Scientist: What surface does the binder cover on this streptococcal NAD(P)-binding domain-containing protein?

Colleague: A helix, the loop leading into it, and a second loop that runs into a strand. The structures and effects we discuss come from a prediction model, so real binding may differ.

Scientist: The target sequence is MKIKRLIFISSVGSLNEVTQPFSRIALAAFKKLNPGYIEMHQRLVKVIESSDFDYTIIRPGSLINADKIAYSITHRDEPFKGLFVSRKSVADFVVNIIKSPNSYIQENIGLAE

The starting antibody Fv is VH: EVQLQESGAELMKPGASVKISCKATGYIDDASIIEWIKQRPGHSLEWIGEIFEVEDEIYYNEKVKGKVTFTADASSNTAYMQLSSLTSEDSAVYYCARLTLAGTYWGQGTTLTVSS VL: DIELTQSPATLSVTPGDSVSLSCRASQSVLAFFHWYQQKSHESPRLLIKYASSRLSGIPSRFSGSGSGTDFTLSINSVETEDFGVYFCQQDYDFPYTFGGGTKLDIK

Colleague: Numbering runs sequentially along each chain, with no antibody scheme. Residues marked heavy or light are the binder's. Each round is compared with the parent, the best design so far.

Scientist: What does light F33L do?

Colleague: Predicted binding is about the same, so the parent stays. Neither phenylalanine nor leucine at this CDR-L1 position keeps in touch with the target, which probably explains why the swap matters little.

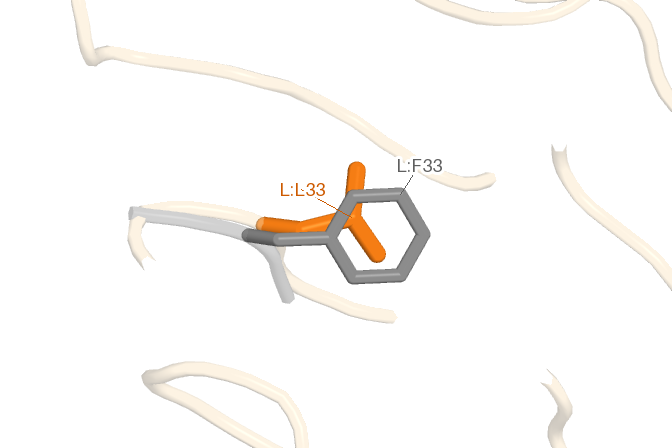
Light F33L, with no target residue near enough to draw; close-ups show old side chains in gray, new ones in orange and target residues in blue. These views use one predicted model apiece and draw its polar contacts as dashes; the text goes by what most predictions agree on, which may be fewer bonds.

Scientist: And heavy F52Y, in CDR-H2?

Colleague: Computed binding hardly moves, and the parent is kept. Phenylalanine lies against target Arg24, Ile25 and Ala28. With tyrosine the binder repositions, and the ring meets target Pro21 and Arg24 while hydrogen bonding to the Thr19 backbone. Target Arg24 also trades its salt bridge with heavy Glu50 for one with heavy Glu55. Gains and losses seem to cancel.

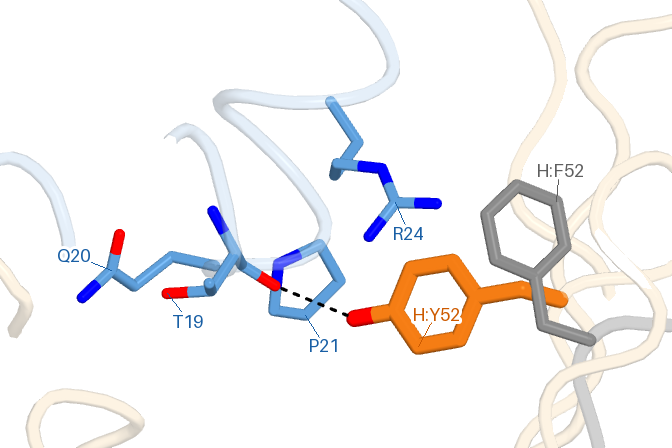
Heavy F52Y near target Thr19, Gln20, Pro21 and Arg24, with the old binder overlaid on the new pose.

Scientist: How about light F32Y with light D93G?

Colleague: That pair is predicted to bind worse and is dropped. In CDR-L1, the tyrosine keeps the ring's contact with target Gln20 and adds a hydrogen bond to the Gly82 backbone. In CDR-L3, glycine gives up the aspartate's contact with target Pro79 and only grazes Thr19. Glycine may also loosen the loop, but we can't separate the mutations' effects.

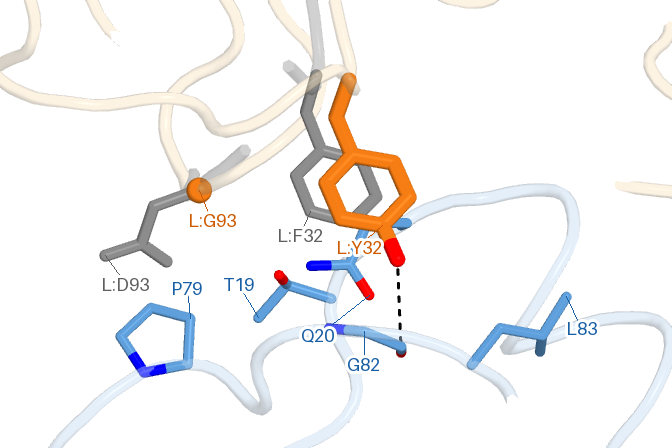
Light F32Y and D93G near target Thr19, Gln20, Pro79, Gly82 and Leu83.

Scientist: What happens with heavy A31W, in CDR-H1?

Colleague: It is predicted to bind about as well as the parent, which stays. Alanine just brushes target Ile25, whereas tryptophan spreads along the helix over Ile25, Ala28, Ala29 and Lys32. The contacts don't explain why that extra coverage brings no gain.

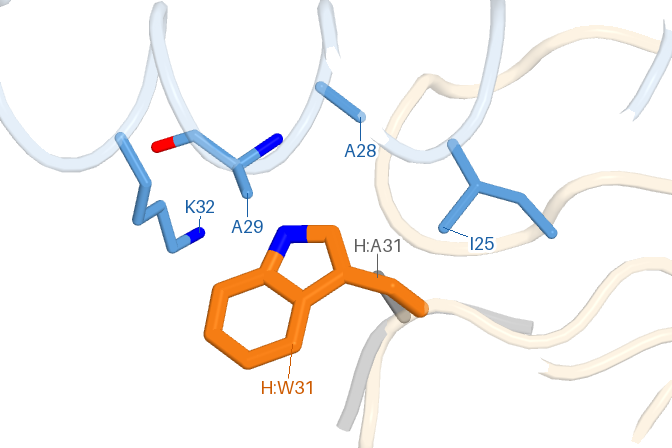
Heavy A31W beside target Ile25, Ala28, Ala29 and Lys32.

Scientist: And light D91Y with light Y96I, both in CDR-L3?

Colleague: Computed binding goes down sharply, so both are discarded. Light Tyr91 touches target Pro21, as the aspartate does. But light Tyr96 normally rests on that proline and hydrogen bonds to target Arg24 and the Thr19 backbone. Isoleucine cannot make those side-chain bonds and scarcely reaches the proline. The binder moves, and neighboring CDR-L3 residues lose hold of target Thr19 and Pro79. Losing the tyrosine is a plausible cause, though the added bulk at light 91 could contribute.

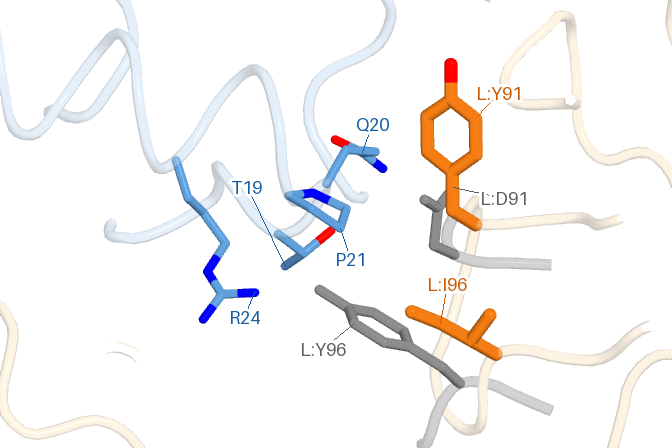
Light D91Y and Y96I near target Thr19, Gln20, Pro21 and Arg24.

Scientist: What about heavy A31L together with light Y92L?

Colleague: This design is predicted to bind more tightly and becomes the parent. Heavy Leu31 reaches target Ala29, a nonpolar match on the helix. In CDR-L3, light Leu92 lies against target Gln20 where the tyrosine touches Pro79. Its hydrogen bonds to target Thr19 and Gln20 survive, since they use the backbone. Heavy Tyr59 also settles against target Arg24. Either mutation, or both, could supply the gain.

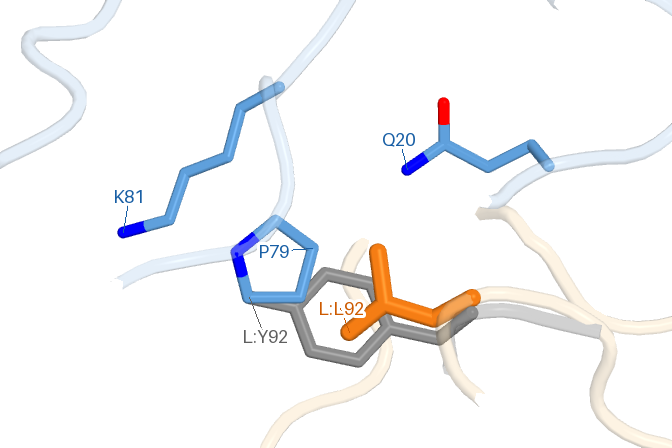
Light Y92L near target Gln20, Pro79 and Lys81.

Scientist: What comes of light A31I with light A51P?

Colleague: Computed binding goes up, and both are carried forward. Neither alanine has a lasting target contact. Light Ile31, in CDR-L1, now meets target Leu83, pairing hydrophobic side chains. Light Pro51 stays off the target, though it might stiffen CDR-L2. Light Phe32 also reaches target Leu83, light His34 meets Phe22, and heavy Leu101 meets Ala26, while light Leu92 eases away from Gln20. Broader nonpolar contact may explain the gain, but neither mutation is isolated.

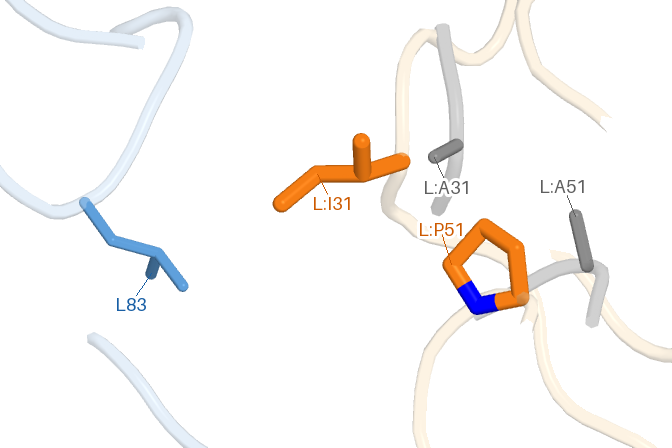
Light A31I and A51P, shown with target Leu83.

Scientist: How do heavy E50M and heavy E57R fare, in CDR-H2?

Colleague: They are predicted to bind more weakly, so the parent stands. Both glutamates form salt bridges with target Arg24. Methionine is uncharged and merely skims target Thr19 and Pro21, while the new arginine puts positive charge beside Arg24. Heavy Glu55 picks up a bridge to that residue, but heavy Phe52 slips off target Ile25 and Ala28. The charge mismatch is a likely cost.

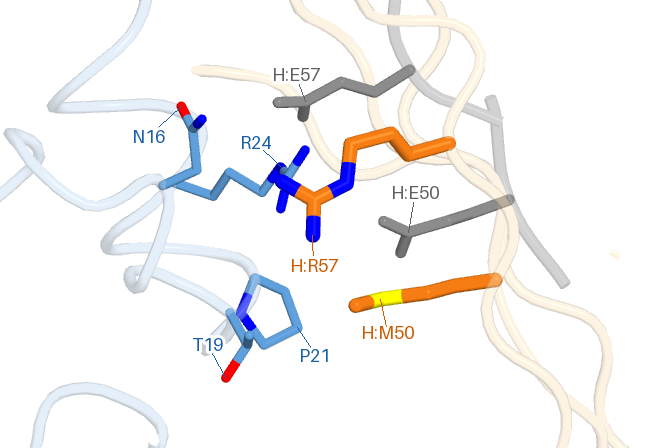
Heavy E50M and E57R near target Asn16, Thr19, Pro21 and Arg24.

Scientist: And heavy E50D with light D93W?

Colleague: There is no clear change in predicted binding, and neither is kept. The shorter aspartate still bridges to target Arg24, suggesting that either acid can serve. Light Trp93 keeps the contact with target Pro79 and extends to Lys81. Light Leu92 gains target Pro79 but loses its hydrogen bond to Gln20, and heavy Leu101 leaves Ala26, perhaps offsetting any benefit.

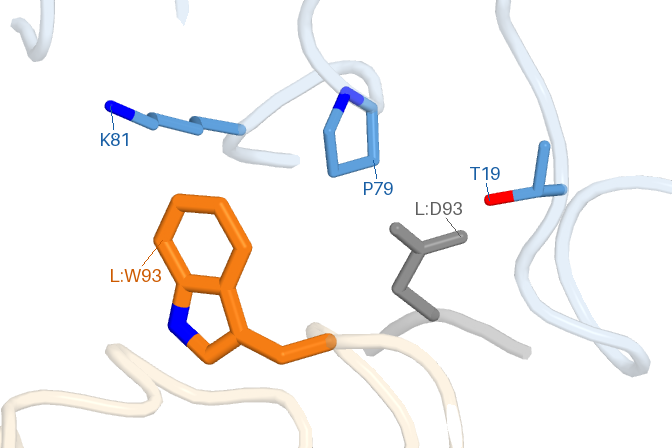
Light D93W beside target Thr19, Pro79 and Lys81.

Scientist: What does heavy S32N do in CDR-H1?

Colleague: Computed binding stays level, and the parent remains. Neither small polar side chain engages the target. Nearby, heavy Asp30 loses its salt bridge to target Lys32, which suggests that this bridge contributes little.

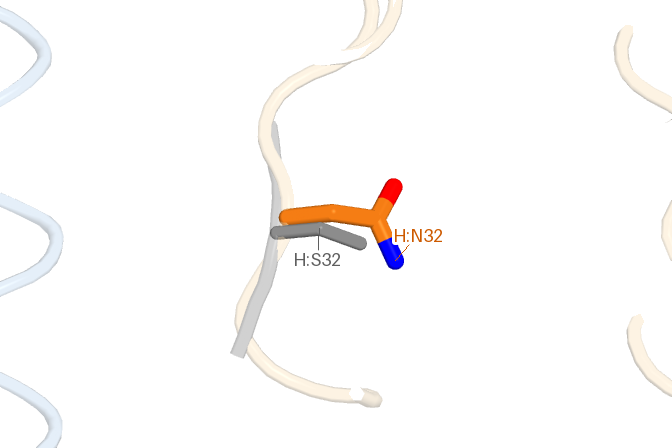
Heavy S32N, with no target residue close enough to show.

Scientist: And light F94D, in CDR-L3?

Colleague: It is predicted to bind much like the parent, which we keep. Phenylalanine touches target Thr19, while aspartate finds no stable partner. Light Leu92 also loses its hydrogen bond to that threonine, light Asp93 leaves target Pro79, and heavy Leu99 leaves Pro21. The contacts don't tell us why these losses are tolerated.

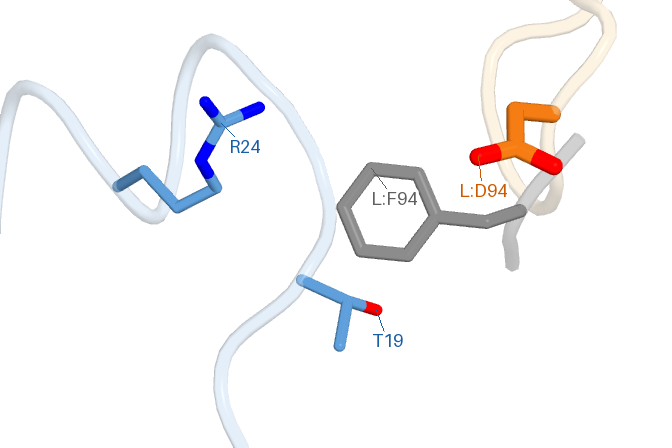
Light F94D near target Thr19 and Arg24.

Scientist: What about heavy E50W with heavy E55W?

Colleague: Computed binding goes down, and the pair is set aside. These CDR-H2 glutamates bridge to target Arg24 and Lys31, respectively, and both bridges disappear. Heavy Trp50 makes only glancing contact, while heavy Trp55 covers target Arg24, Leu27, Ala28 and Lys31. Heavy Tyr59 and parts of CDR-L3 lose contacts too. Aromatic bulk seems a poor substitute for charge pairing on this basic stretch.

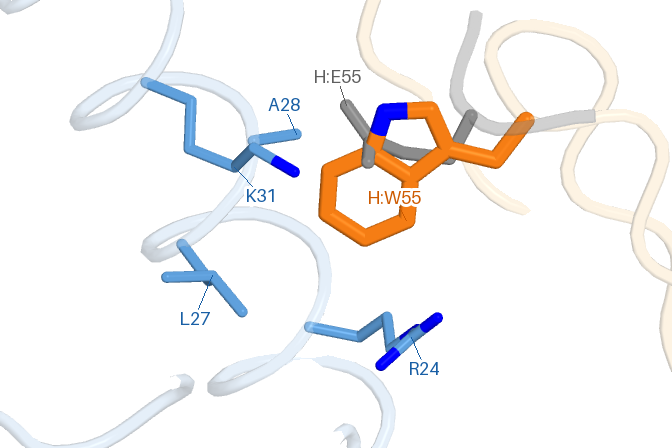
Heavy E55W beside target Arg24, Leu27, Ala28 and Lys31.

Scientist: How does light F32S turn out?

Colleague: It is predicted to bind worse, so the phenylalanine stays. The ring spans target Gln20, Lys81, Gly82 and Leu83, whereas serine hardly reaches Gln20. Light His34 and Tyr50 form hydrogen bonds to that glutamine, while light Leu92 loses its own. As a lone mutation, this points to light Phe32 itself mattering, probably because it fills the space between the target's loops.

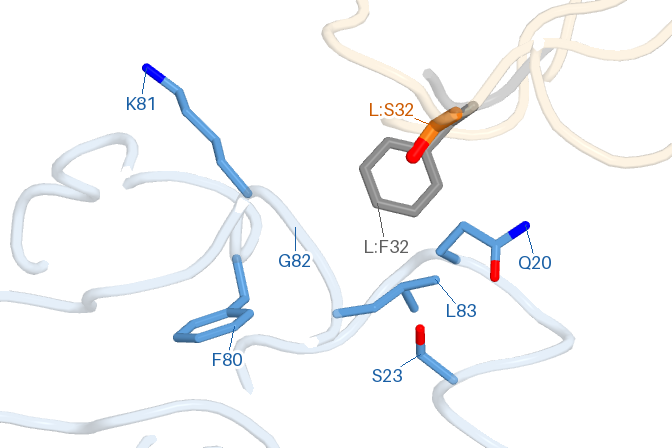
Light F32S near target Gln20, Lys81, Gly82 and Leu83.

Scientist: And light L30A with light F94N?

Colleague: Predicted binding is essentially unchanged, and the parent carries on. In CDR-L1, alanine loses the leucine's contact with target Lys81. In CDR-L3, asparagine loses the ring's contact with target Thr19. Neither contact appears essential, which agrees with the F94D round.

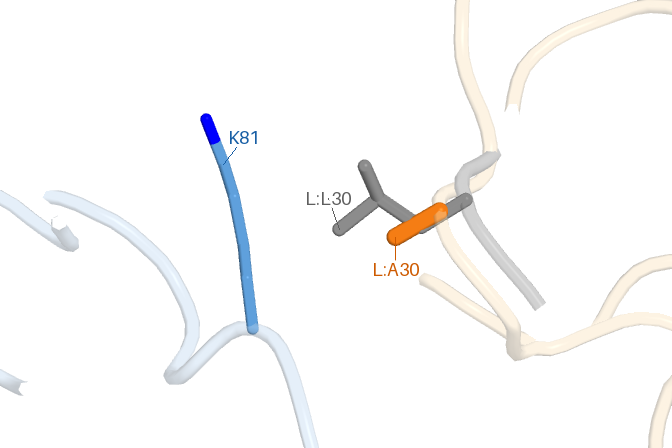
Light L30A, shown with target Lys81.

Scientist: What does light L30S do?

Colleague: This one is predicted to bind better and becomes the parent. Like leucine, serine touches target Lys81, and light Leu92 now meets target Pro79. A small polar side chain may suit the lysine's surroundings better than a greasy one. Alanine gives no gain alongside F94N, so size alone may not be the reason, yet no new hydrogen bond appears to explain it.

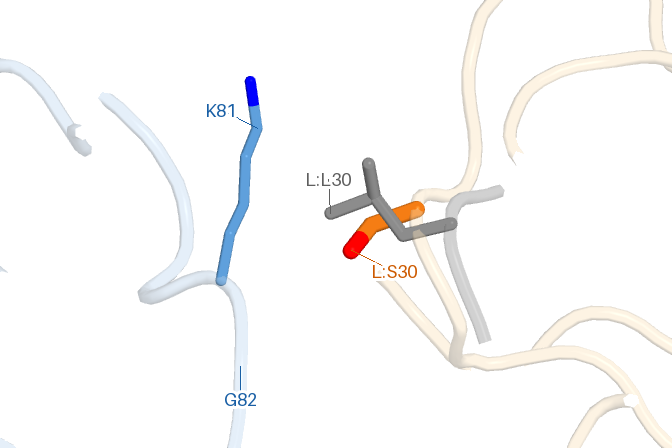
Light L30S beside target Lys81 and Gly82.

Scientist: Which design is best overall?

Colleague: That last parent, carrying heavy A31L and light L30S, A31I, A51P and Y92L. It is predicted to bind far more tightly than the starting antibody, and its modelled interface is confident.

Its sequences are VH: EVQLQESGAELMKPGASVKISCKATGYIDDLSIIEWIKQRPGHSLEWIGEIFEVEDEIYYNEKVKGKVTFTADASSNTAYMQLSSLTSEDSAVYYCARLTLAGTYWGQGTTLTVSS VL: DIELTQSPATLSVTPGDSVSLSCRASQSVSIFFHWYQQKSHESPRLLIKYPSSRLSGIPSRFSGSGSGTDFTLSINSVETEDFGVYFCQQDLDFPYTFGGGTKLDIK

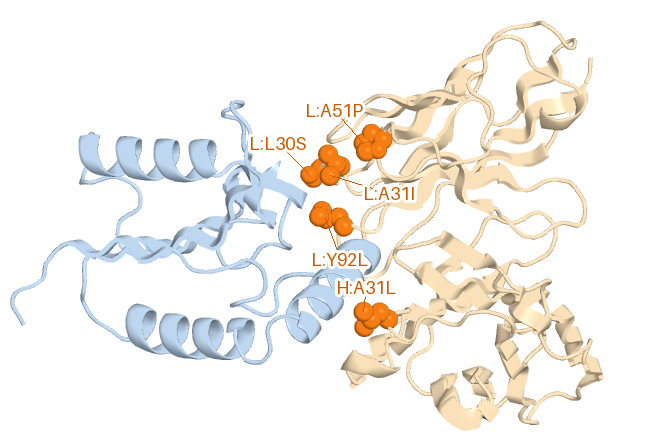
The final complex, with the target in pale blue, the binder in pale orange and side chains that differ from the start as orange spheres.

Scientist: So what does this target want from a binder?

Colleague: The predictions favor acids facing the basic helix: heavy Glu50, or aspartate, and Glu57 at target Arg24, with heavy Glu55 at target Lys31. They favor nonpolar side chains along that helix, as with heavy Leu31, Ile33, Phe52, Leu99 and Leu101.

On the light chain, they favor Phe32 spanning target Gln20 to Leu83, hydrophobic Ile31 beside it, and small polar Ser30 at target Lys81. Target Thr19 and Gln20 are held by the backbone of light Leu92, with light Tyr96 also bonding to Thr19 and Arg24. Light 94 is comparatively tolerant. Several of these preferences rest on paired mutations, so they are less certain than those for light 30 and 32.

The predictions argue against shrinking light Phe32, disturbing light Asp91 and Tyr96 together, putting positive charge near target Arg24, or trading the CDR-H2 acids for bulk.